# Nanobody design against a bacterial trypsin-like serine protease

Target protease sequence: METMKIKVTKAEWDLRAKTKFLRVDGIVMVDSFDDEVIAEQDEDHAVNEKILTINIAINPSGGPKQRQPLPFHFVRMTDGCEPWTHIQAKDRSGTSVNYPITKISYA

Starting nanobody (VHH), numbered sequentially along the chain: QVQLQESGGGLVQPGGSLRLSCAASGFEFSDGIMYWVRQAPEKGLEWVSTILSNQNVFYYKDSVKGRFTVSRDNAKNTLYLQMNSLKPEDAAQYYCATFVYGGYTFKYRGQGTQVTVSS

Co-folded model of the target and the binder:
Amino acid sequence: METMKIKVTKAEWDLRAKTKFLRVDGIVMVDSFDDEVIAEQDEDHAVNEKILTINIAINPSGGPKQRQPLPFHFVRMTDGCEPWTHIQAKDRSGTSVNYPITKISYA
Amino acid sequence: QVQLQESGGGLVQPGGSLRLSCAASGFEFSDGIMYWVRQAPEKGLEWVSTILSNQNVFYYKDSVKGRFTVSRDNAKNTLYLQMNSLKPEDAAQYYCATFVYGGYTFKYRGQGTQVTVSS
């Protein structure tokens, strides 16, 4: 593959505590180390109920172009009953990746 | 609190080698995505290498591929950069960097270590 745009490294749904969290980490290729990366859920364009869609937006800094990975991070509180099995991370160009969610509970 | 401390810089001749280290504390190092960046006089900050929390996934700036090797030792909370076949254009202050999340994304880098290539 000539260029990697988005890679998800972790999608974990922590169900151990009273407040339950879904955490998604990854990287996205940007043009400058000082660019801002924003990860937000896209509830309006969801693929289906089992996929949580996350939009990865890059706000350019205007600095010198150096193609490099920067991290993205998404966290939300959950009820723990949502039907999600996968996340989809996508950018404005339509590049997307799907990644399975790992549920974490007491053993 | 997050602390990053680089070491291992020095003066070498072209073609020489150096190994940089970055001692990290104040965050869960094994979860961290770690970066090497550098800054030469009159230049902006330049990305050199990235290593993900999964030690088998790493990225390099094209001009250092094949010459530099990034690695990490999560048991020692230490990031490394092995630099071989050094060139005058590699001379710079080298920093390790990471991002930490706690409401906002925070960028951290150390004080840096100087790499000087004679000539």
């Amino acid at each position: 593959m000539e260029t990697m745009k988005i890679k998800v490294t972790k999608a974990e749904w922590d169900l151990r505590a009273k407040t339950k969290f879904l955490r998604v980490d990854g990287i996205v290729m940007v043009d400058s180390f000082d660019d801002e990366v924003i990860a937000e859920q896209d509830e309006d364009h969801a693929v289906n109920e089992k996929i949580l869609t996350i939009n990865i937006a890059i706000n350019p800094s205007g600095g010198p172009k150096q193609r490099q990975p920067l991290p993205f991070h998404f966290v939300r509180m959950t009820d723990g009953c949502e039907p999600w099995t996968h996340i989809q991370a996508k950018d404005r160009s339509g590049t997307s990746v799907n990644y399975p969610i790992t549920k974490i509970s007491y053993a | 609190q997050v602390q990053l401390q680089e070491s291992g810089g020095g003066l070498v001749q072209p073609g020489g080698s150096l190994r940089l280290s970055c001692a990290a504390s104040g965050f869960e190092f094994s979860d961290g995505i770690m970066y090497w960046v550098r800054q030469a006089p009159e230049k902006g900050l330049e990305w050199v290498s990235t290593i993900l929390s999964n030690q088998n996934v790493f990225y390099y700036k094209d001009s250092v591929k094949g010459r530099f090797t990034v690695s990490r030792d999560n048991a020692k909370n230490t990031l490394y950069l092995q630099m071989n076949s050094l060139k005058p254009e590699d001379a710079a202050q080298y920093y390790c960097a990471t991002f930490v999340y706690g409401g906002y994304t925070f960028k951290y880098r150390g004080q840096g270590t100087q790499v000087t290539v004679s000539s």

All structures here are generated by a model, and all effects on binding are predicted by scoring them rather than measured.

## The CDRs along the target's strands and F33 loop

The binder mutant Y35D/F99Y comes out behind the starting design, the initial baseline, in the prediction. Originally, Y35 in CDR1 and F99 in CDR3 both rest against target F33 and P71, and F99 also reaches target L70. The mutant cannot be placed reliably, so its contacts are unknown. A charge and an extra hydroxyl may suit this nonpolar patch poorly, though their effects cannot be separated.

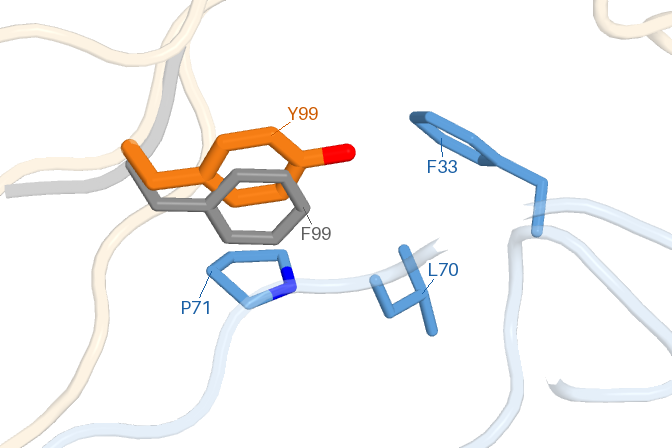
F99Y near target F33, L70 and P71, with the old side chain in gray, the new one in orange and target residues in blue. In every panel, a dashed line is a polar contact in that particular model; the text follows the consensus of the predictions, so the two can differ.

L52I/Y59F, in CDR2, is predicted to bind worse than the baseline. Binder L52 lies against target K7 and T9, and Y59 against target I27 and P69. Although the substitutions only move a branch point and remove a hydroxyl, the model finds no dependable binding mode, leaving the cause unclear.

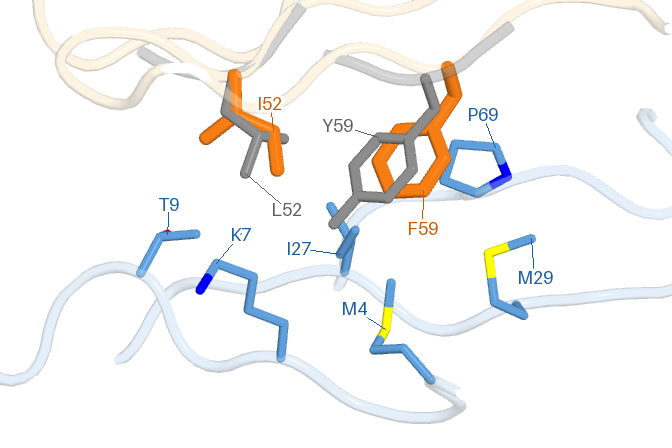
L52I and Y59F with target K7, T9, I27 and P69.

The calculation also disfavors I33V/Y101F. In the baseline, binder I33 in CDR1 only grazes target G26, I27 and P71, while Y101 in CDR3 leans on target H73. The mutant gives up a little bulk and a hydroxyl, but its placement is too uncertain to show which matters.

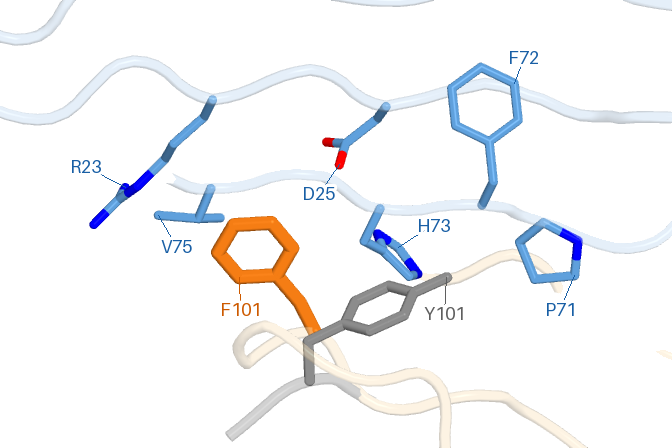
Y101F with target R23, D25, P71, H73 and V75.

With K107N, in CDR3, predicted affinity decreases. The lysine forms a salt bridge with target D34 and a hydrogen bond to the backbone of target F33. No trustworthy pose emerges for the mutant, but a short, neutral asparagine probably cannot replace the lysine's reach and charge at this acidic loop. The starting design remains the baseline.

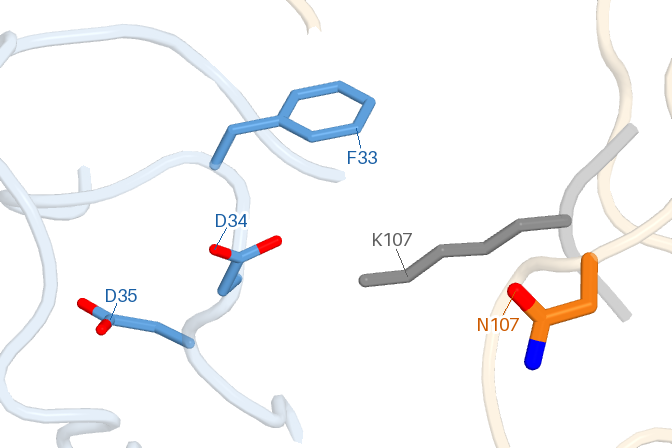
K107N beside target F33, D34 and D35.

Y35F/S53Q comes out ahead in the prediction and becomes the baseline. Without its hydroxyl, the binder's ring at 35 contacts target L70 and P71 in place of F33 and P71. In CDR2, S53 has no consistent partner, whereas the longer Q53 hydrogen-bonds to target T9 and D25. Binder I33 also settles against target I27, while framework L45 loses a backbone hydrogen bond to target Q66. Either substitution could contribute, one by matching a nonpolar surface and the other by reaching polar groups.

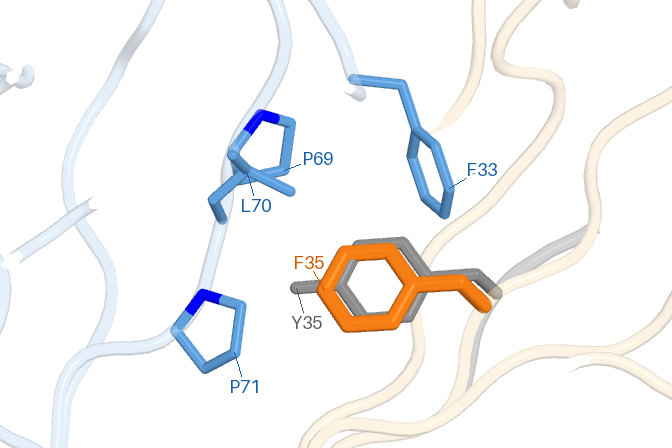
Y35F among target F33, P69, L70 and P71.

## Polar contacts and the surface around target H73

V57D/T105N is superior to that baseline by the score, and both substitutions are carried forward. In CDR2, V57 only brushes target K7, while D57 forms a salt bridge with it. In CDR3, T105 has marginal contact with target V37 and H73, while N105 hydrogen-bonds to the backbone of target V37. Turning glancing contacts into polar bonds plausibly explains the gain, but neither substitution is tested alone.

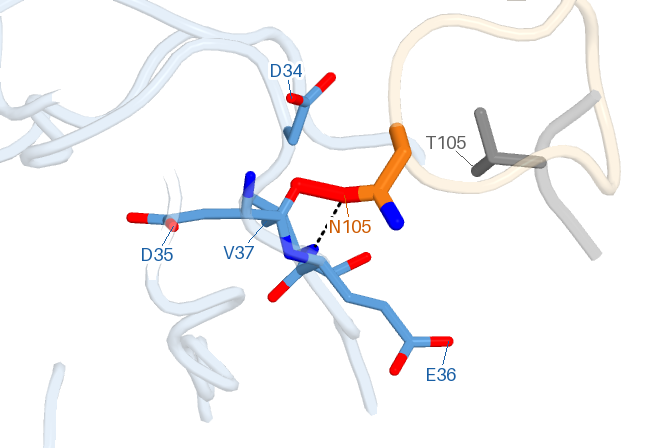
T105N near target D34, D35, E36 and V37, with the old binder overlaid on the new pose.

Q53L/N105R falls behind in the prediction and is dropped. Leucine cannot keep Q53's hydrogen bond to target T9 and finds no lasting contact, although binder L52 and Q55 now touch T9. R105 exchanges the bond to target V37's backbone for one to target D35's backbone and lies along target L70 and P71. Elsewhere, binder F35 leaves target L70, Y101 leaves target V75, and W47 loses its backbone hydrogen bond to target Q66. The cost may come from the missing glutamine, from arginine intruding on the nonpolar patch, or both.

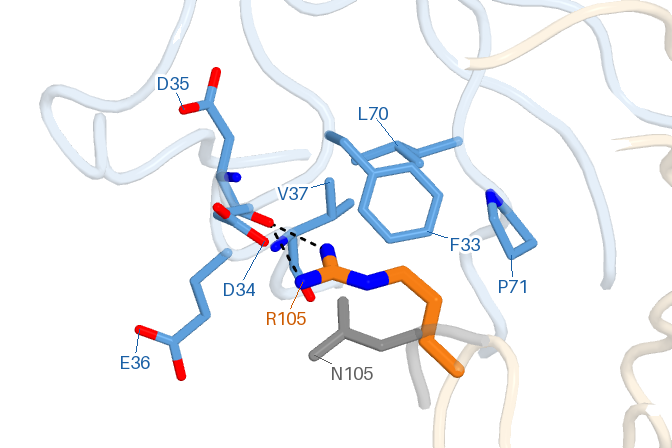
N105R with target D35, V37, L70 and P71, the old binder superimposed on the new pose.

Y101F on its own leaves predicted affinity essentially unchanged, so the baseline keeps tyrosine. This CDR3 ring contacts target V75 as tyrosine and target P71 and H73 as phenylalanine. The hydroxyl seems dispensable, perhaps because the ring has alternative surfaces to rest on.

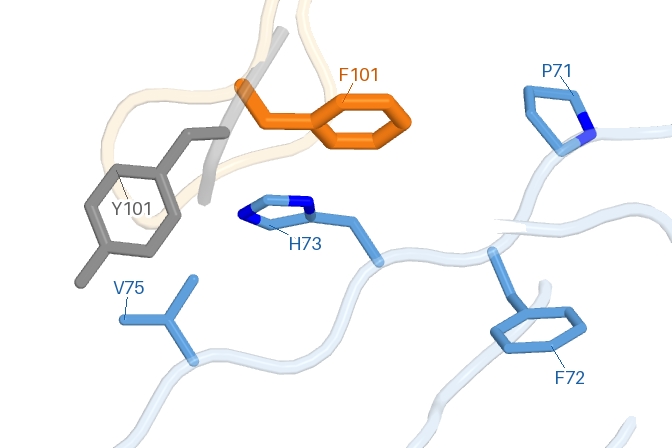
Y101F beside target P71, F72, H73 and V75.

D31E/T50Y is disfavored by the calculation. In CDR1, D31's salt bridge with target K10 gives way to a backbone hydrogen bond between E31 and target R23. In CDR2, Y50 keeps the threonine's contact with target P69 and adds target I27, while binder L52 loses both I27 and K7. Binder F35 picks up target P69, W47 moves its backbone hydrogen bond from target Q66 to Q68, and binder L45 also bonds to Q68. The bulky tyrosine may be displacing its neighbors, though the lost salt bridge could matter as much.

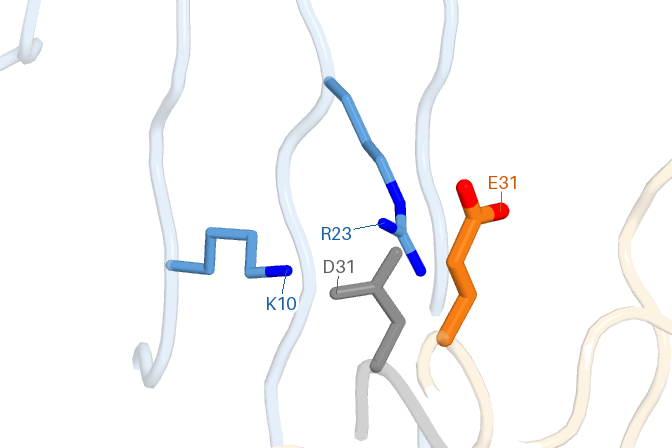
D31E with target K10 and R23.

## The P71 patch and neighboring target strands

The reversion F35Y is predicted to bind worse than the baseline. Binder F35 touches target L70 and P71, whereas tyrosine keeps only P71. Binder F99 also loses L70, and Y101 gains a contact with target R23. This mutant isolates the hydroxyl and suggests that a fully nonpolar ring fits the patch better. It supports a contribution from Y35F in the earlier pair, without settling that of S53Q.

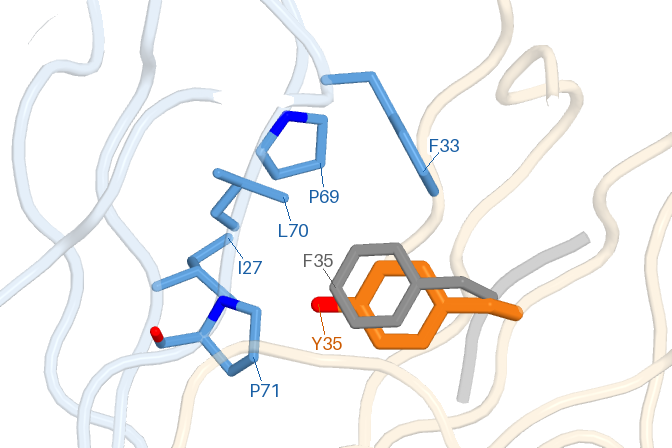
F35Y among target I27, F33, P69, L70 and P71.

For F35N/L52F, predicted affinity decreases sharply. In the baseline, binder F35 covers target L70 and P71, and L52 sits against target K7 and I27. The mutant has no reliable modelled pose. A small polar residue on the nonpolar patch and a larger ring in CDR2 are both plausible causes.

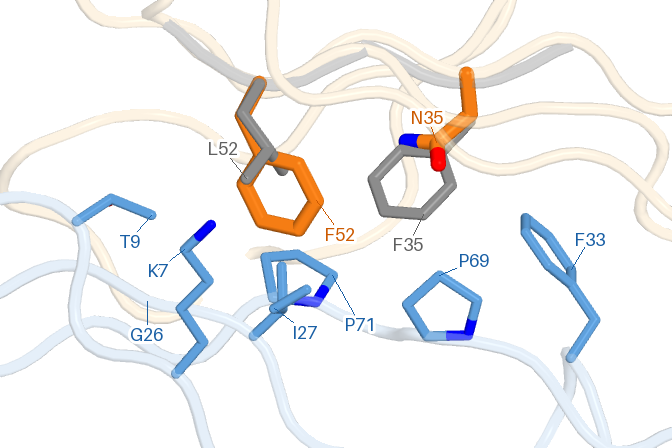
F35N and L52F laid onto the earlier design's pose, with target K7, T9, I27, F33 and P71.

Y101H comes out about level with the baseline in the prediction and is not adopted. Histidine keeps the tyrosine's contact with target V75 and adds target H73, while binder F35 and F99 both lose touch with target L70. Taken with Y101F alone, this suggests that position 101 accepts rings of quite different polarity.

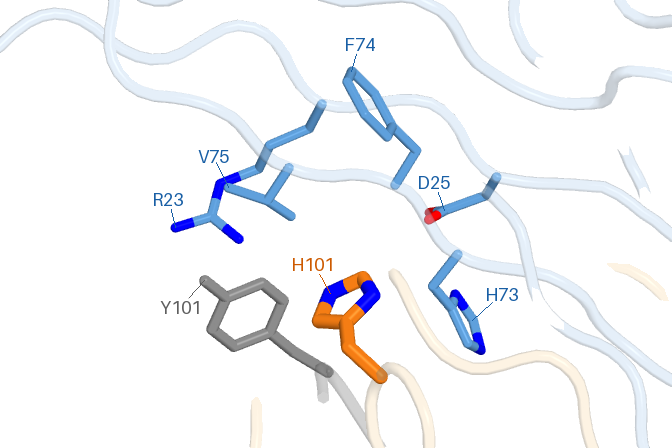
Y101H near target R23, D25, H73 and V75.

L52F alone is far inferior by the score. Leucine fits against target K7 and I27, but with phenylalanine the model cannot settle on a pose. This substitution is therefore enough for a large loss, and the earlier pair says little about F35N. The site may lack room for a rigid aromatic ring. A need for leucine's particular shape would also agree with L52I/Y59F, though that mutant does not isolate it.

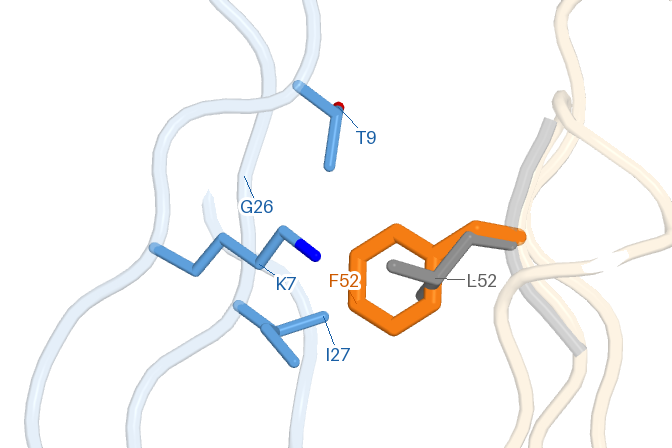
L52F laid onto the earlier design's pose, with target K7, T9, G26 and I27.

## CDR3 and the charged contacts of CDR1

N105Y makes no appreciable difference to the score, and the baseline retains asparagine. N105 hydrogen-bonds to the backbone of target V37, while Y105 bonds to the backbone of target P71 and rests against that proline. One set of contacts appears to compensate for the other.

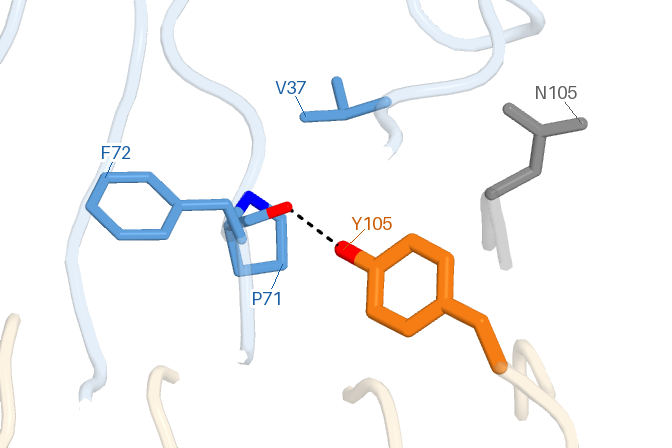
N105Y with target V37, P71 and F72, the old binder overlaid on the new pose.

With F99V, predicted affinity increases, and this mutant becomes the baseline. The phenylalanine contacts target L70 and P71, whereas valine contacts P71 and H73 and makes a backbone hydrogen bond to H73. The effects spread: binder Y104 gains a hydrogen bond to target E36, F35 reaches target F33, and L52 reaches target T9. The smaller, β-branched side chain may let CDR3 lie closer to the target strand.

The gain comes despite the loss of binder D57's salt bridge with target K7 and N105's hydrogen bond to target V37. Contacts that accompany one improvement need not survive in a later arrangement.

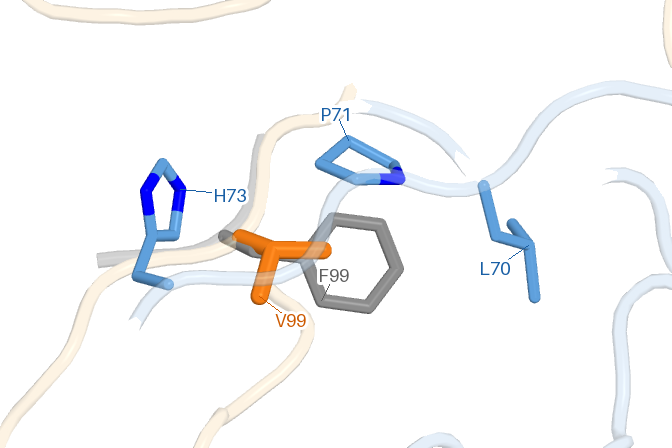
F99V beside target L70, P71 and H73.

N105T/K107R is strongly disfavored by the calculation. In the baseline, N105 now lies against target H73 and hydrogen-bonds to its backbone, while threonine holds no stable contact. K107 bonds to the backbones of target F33 and D35. Arginine keeps the D35 bond and still rests on F33, but no longer bonds to it. Binder V99's backbone bond to target H73, Y104's bond to target E36 and F35's contact with target F33 all disappear, although D57 regains its salt bridge with target K7. The pair seems to undo much of the arrangement that arrives with F99V, but neither substitution can be singled out.

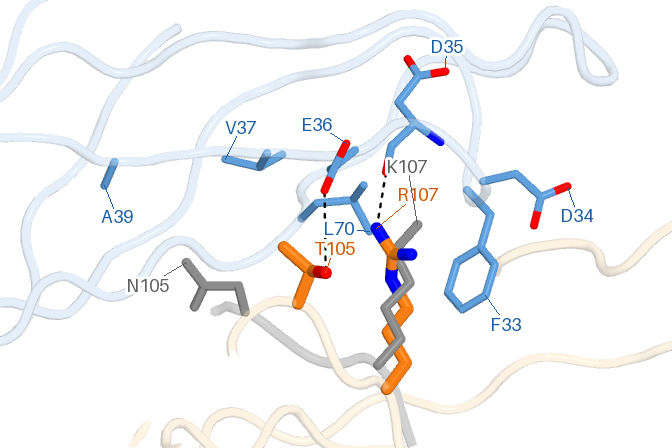
N105T and K107R with target F33, D34, D35, E36 and V37.

D31W/Y104R comes out behind the baseline in the prediction and is not kept. Binder D31 forms salt bridges with target K10 and R23, as well as a backbone hydrogen bond to R23, whereas tryptophan merely lies against R23. Binder Y104 touches and hydrogen-bonds to target E36, but arginine finds no consistent partner despite its complementary charge. Binder N105 also loses its hold on target H73, and D57 again pairs with target K7. Lost polar contacts at either substituted position could account for the result.

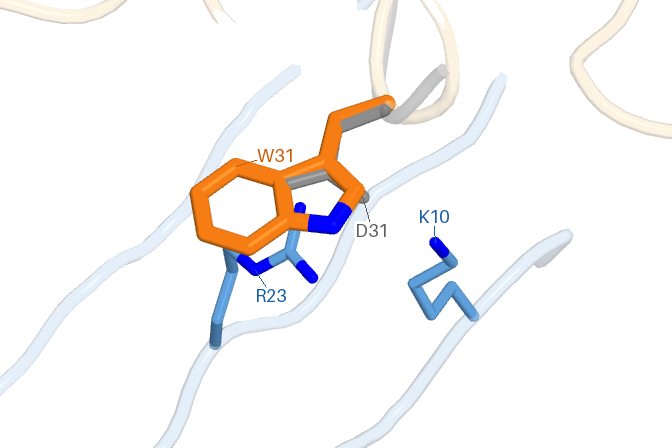
D31W beside target K10 and R23.

## The whole interface

The best design overall carries Y35F/S53Q/V57D/F99V/T105N. It is predicted to bind far better than the starting nanobody, and its interface is modelled with confidence.

Final sequence: QVQLQESGGGLVQPGGSLRLSCAASGFEFSDGIMFWVRQAPEKGLEWVSTILQNQNDFYYKDSVKGRFTVSRDNAKNTLYLQMNSLKPEDAAQYYCATVVYGGYNFKYRGQGTQVTVSS

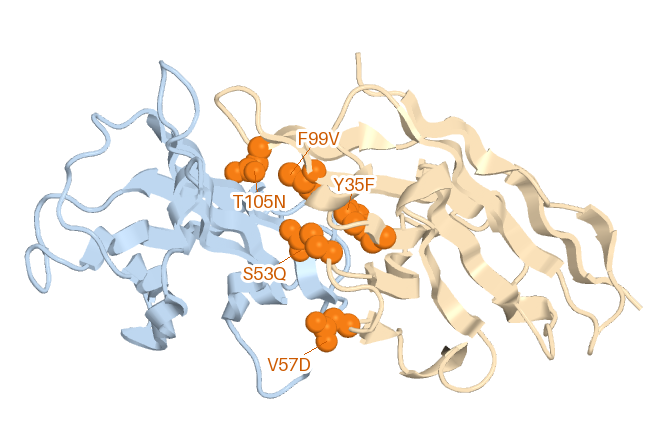
The final complex, with the target in pale blue, the binder in pale orange and side chains that differ from the start as orange spheres.

The predictions favor a nonpolar center over target F33 and P69 to P71. Binder position 35 does better with phenylalanine than tyrosine, and position 99 with valine than phenylalanine, apparently because valine permits a backbone bond to target H73. Single substitutions support both preferences. Binder I33 and T50 and framework V37, L45 and W47 complete this surface, though none is tested alone. Beside it, leucine is favored at binder position 52, against target K7, T9 and I27, with binder Y59 also covering I27.

Around that center, the predictions favor polar side chains that reach specific partners. The clearest is binder K107, which bonds to the backbone of the target's F33 to D35 loop. Paired substitutions give weaker support to binder D31 facing target K10 and R23, Q53 facing target T9 and D25, and Y104 facing target E36. Binder N105 bonds to the target backbone, although tyrosine scores similarly while F99 is present. Position 101 tolerates tyrosine, phenylalanine or histidine in that same background, and D57's salt bridge appears dispensable.

The calculation argues most strongly against phenylalanine at binder position 52 and the N105T/K107R pair. It also disfavors a ring hydroxyl at 35 and asparagine at 107. Even substitutions that look conservative call for care here, since they can rearrange modelled contacts well beyond their own position.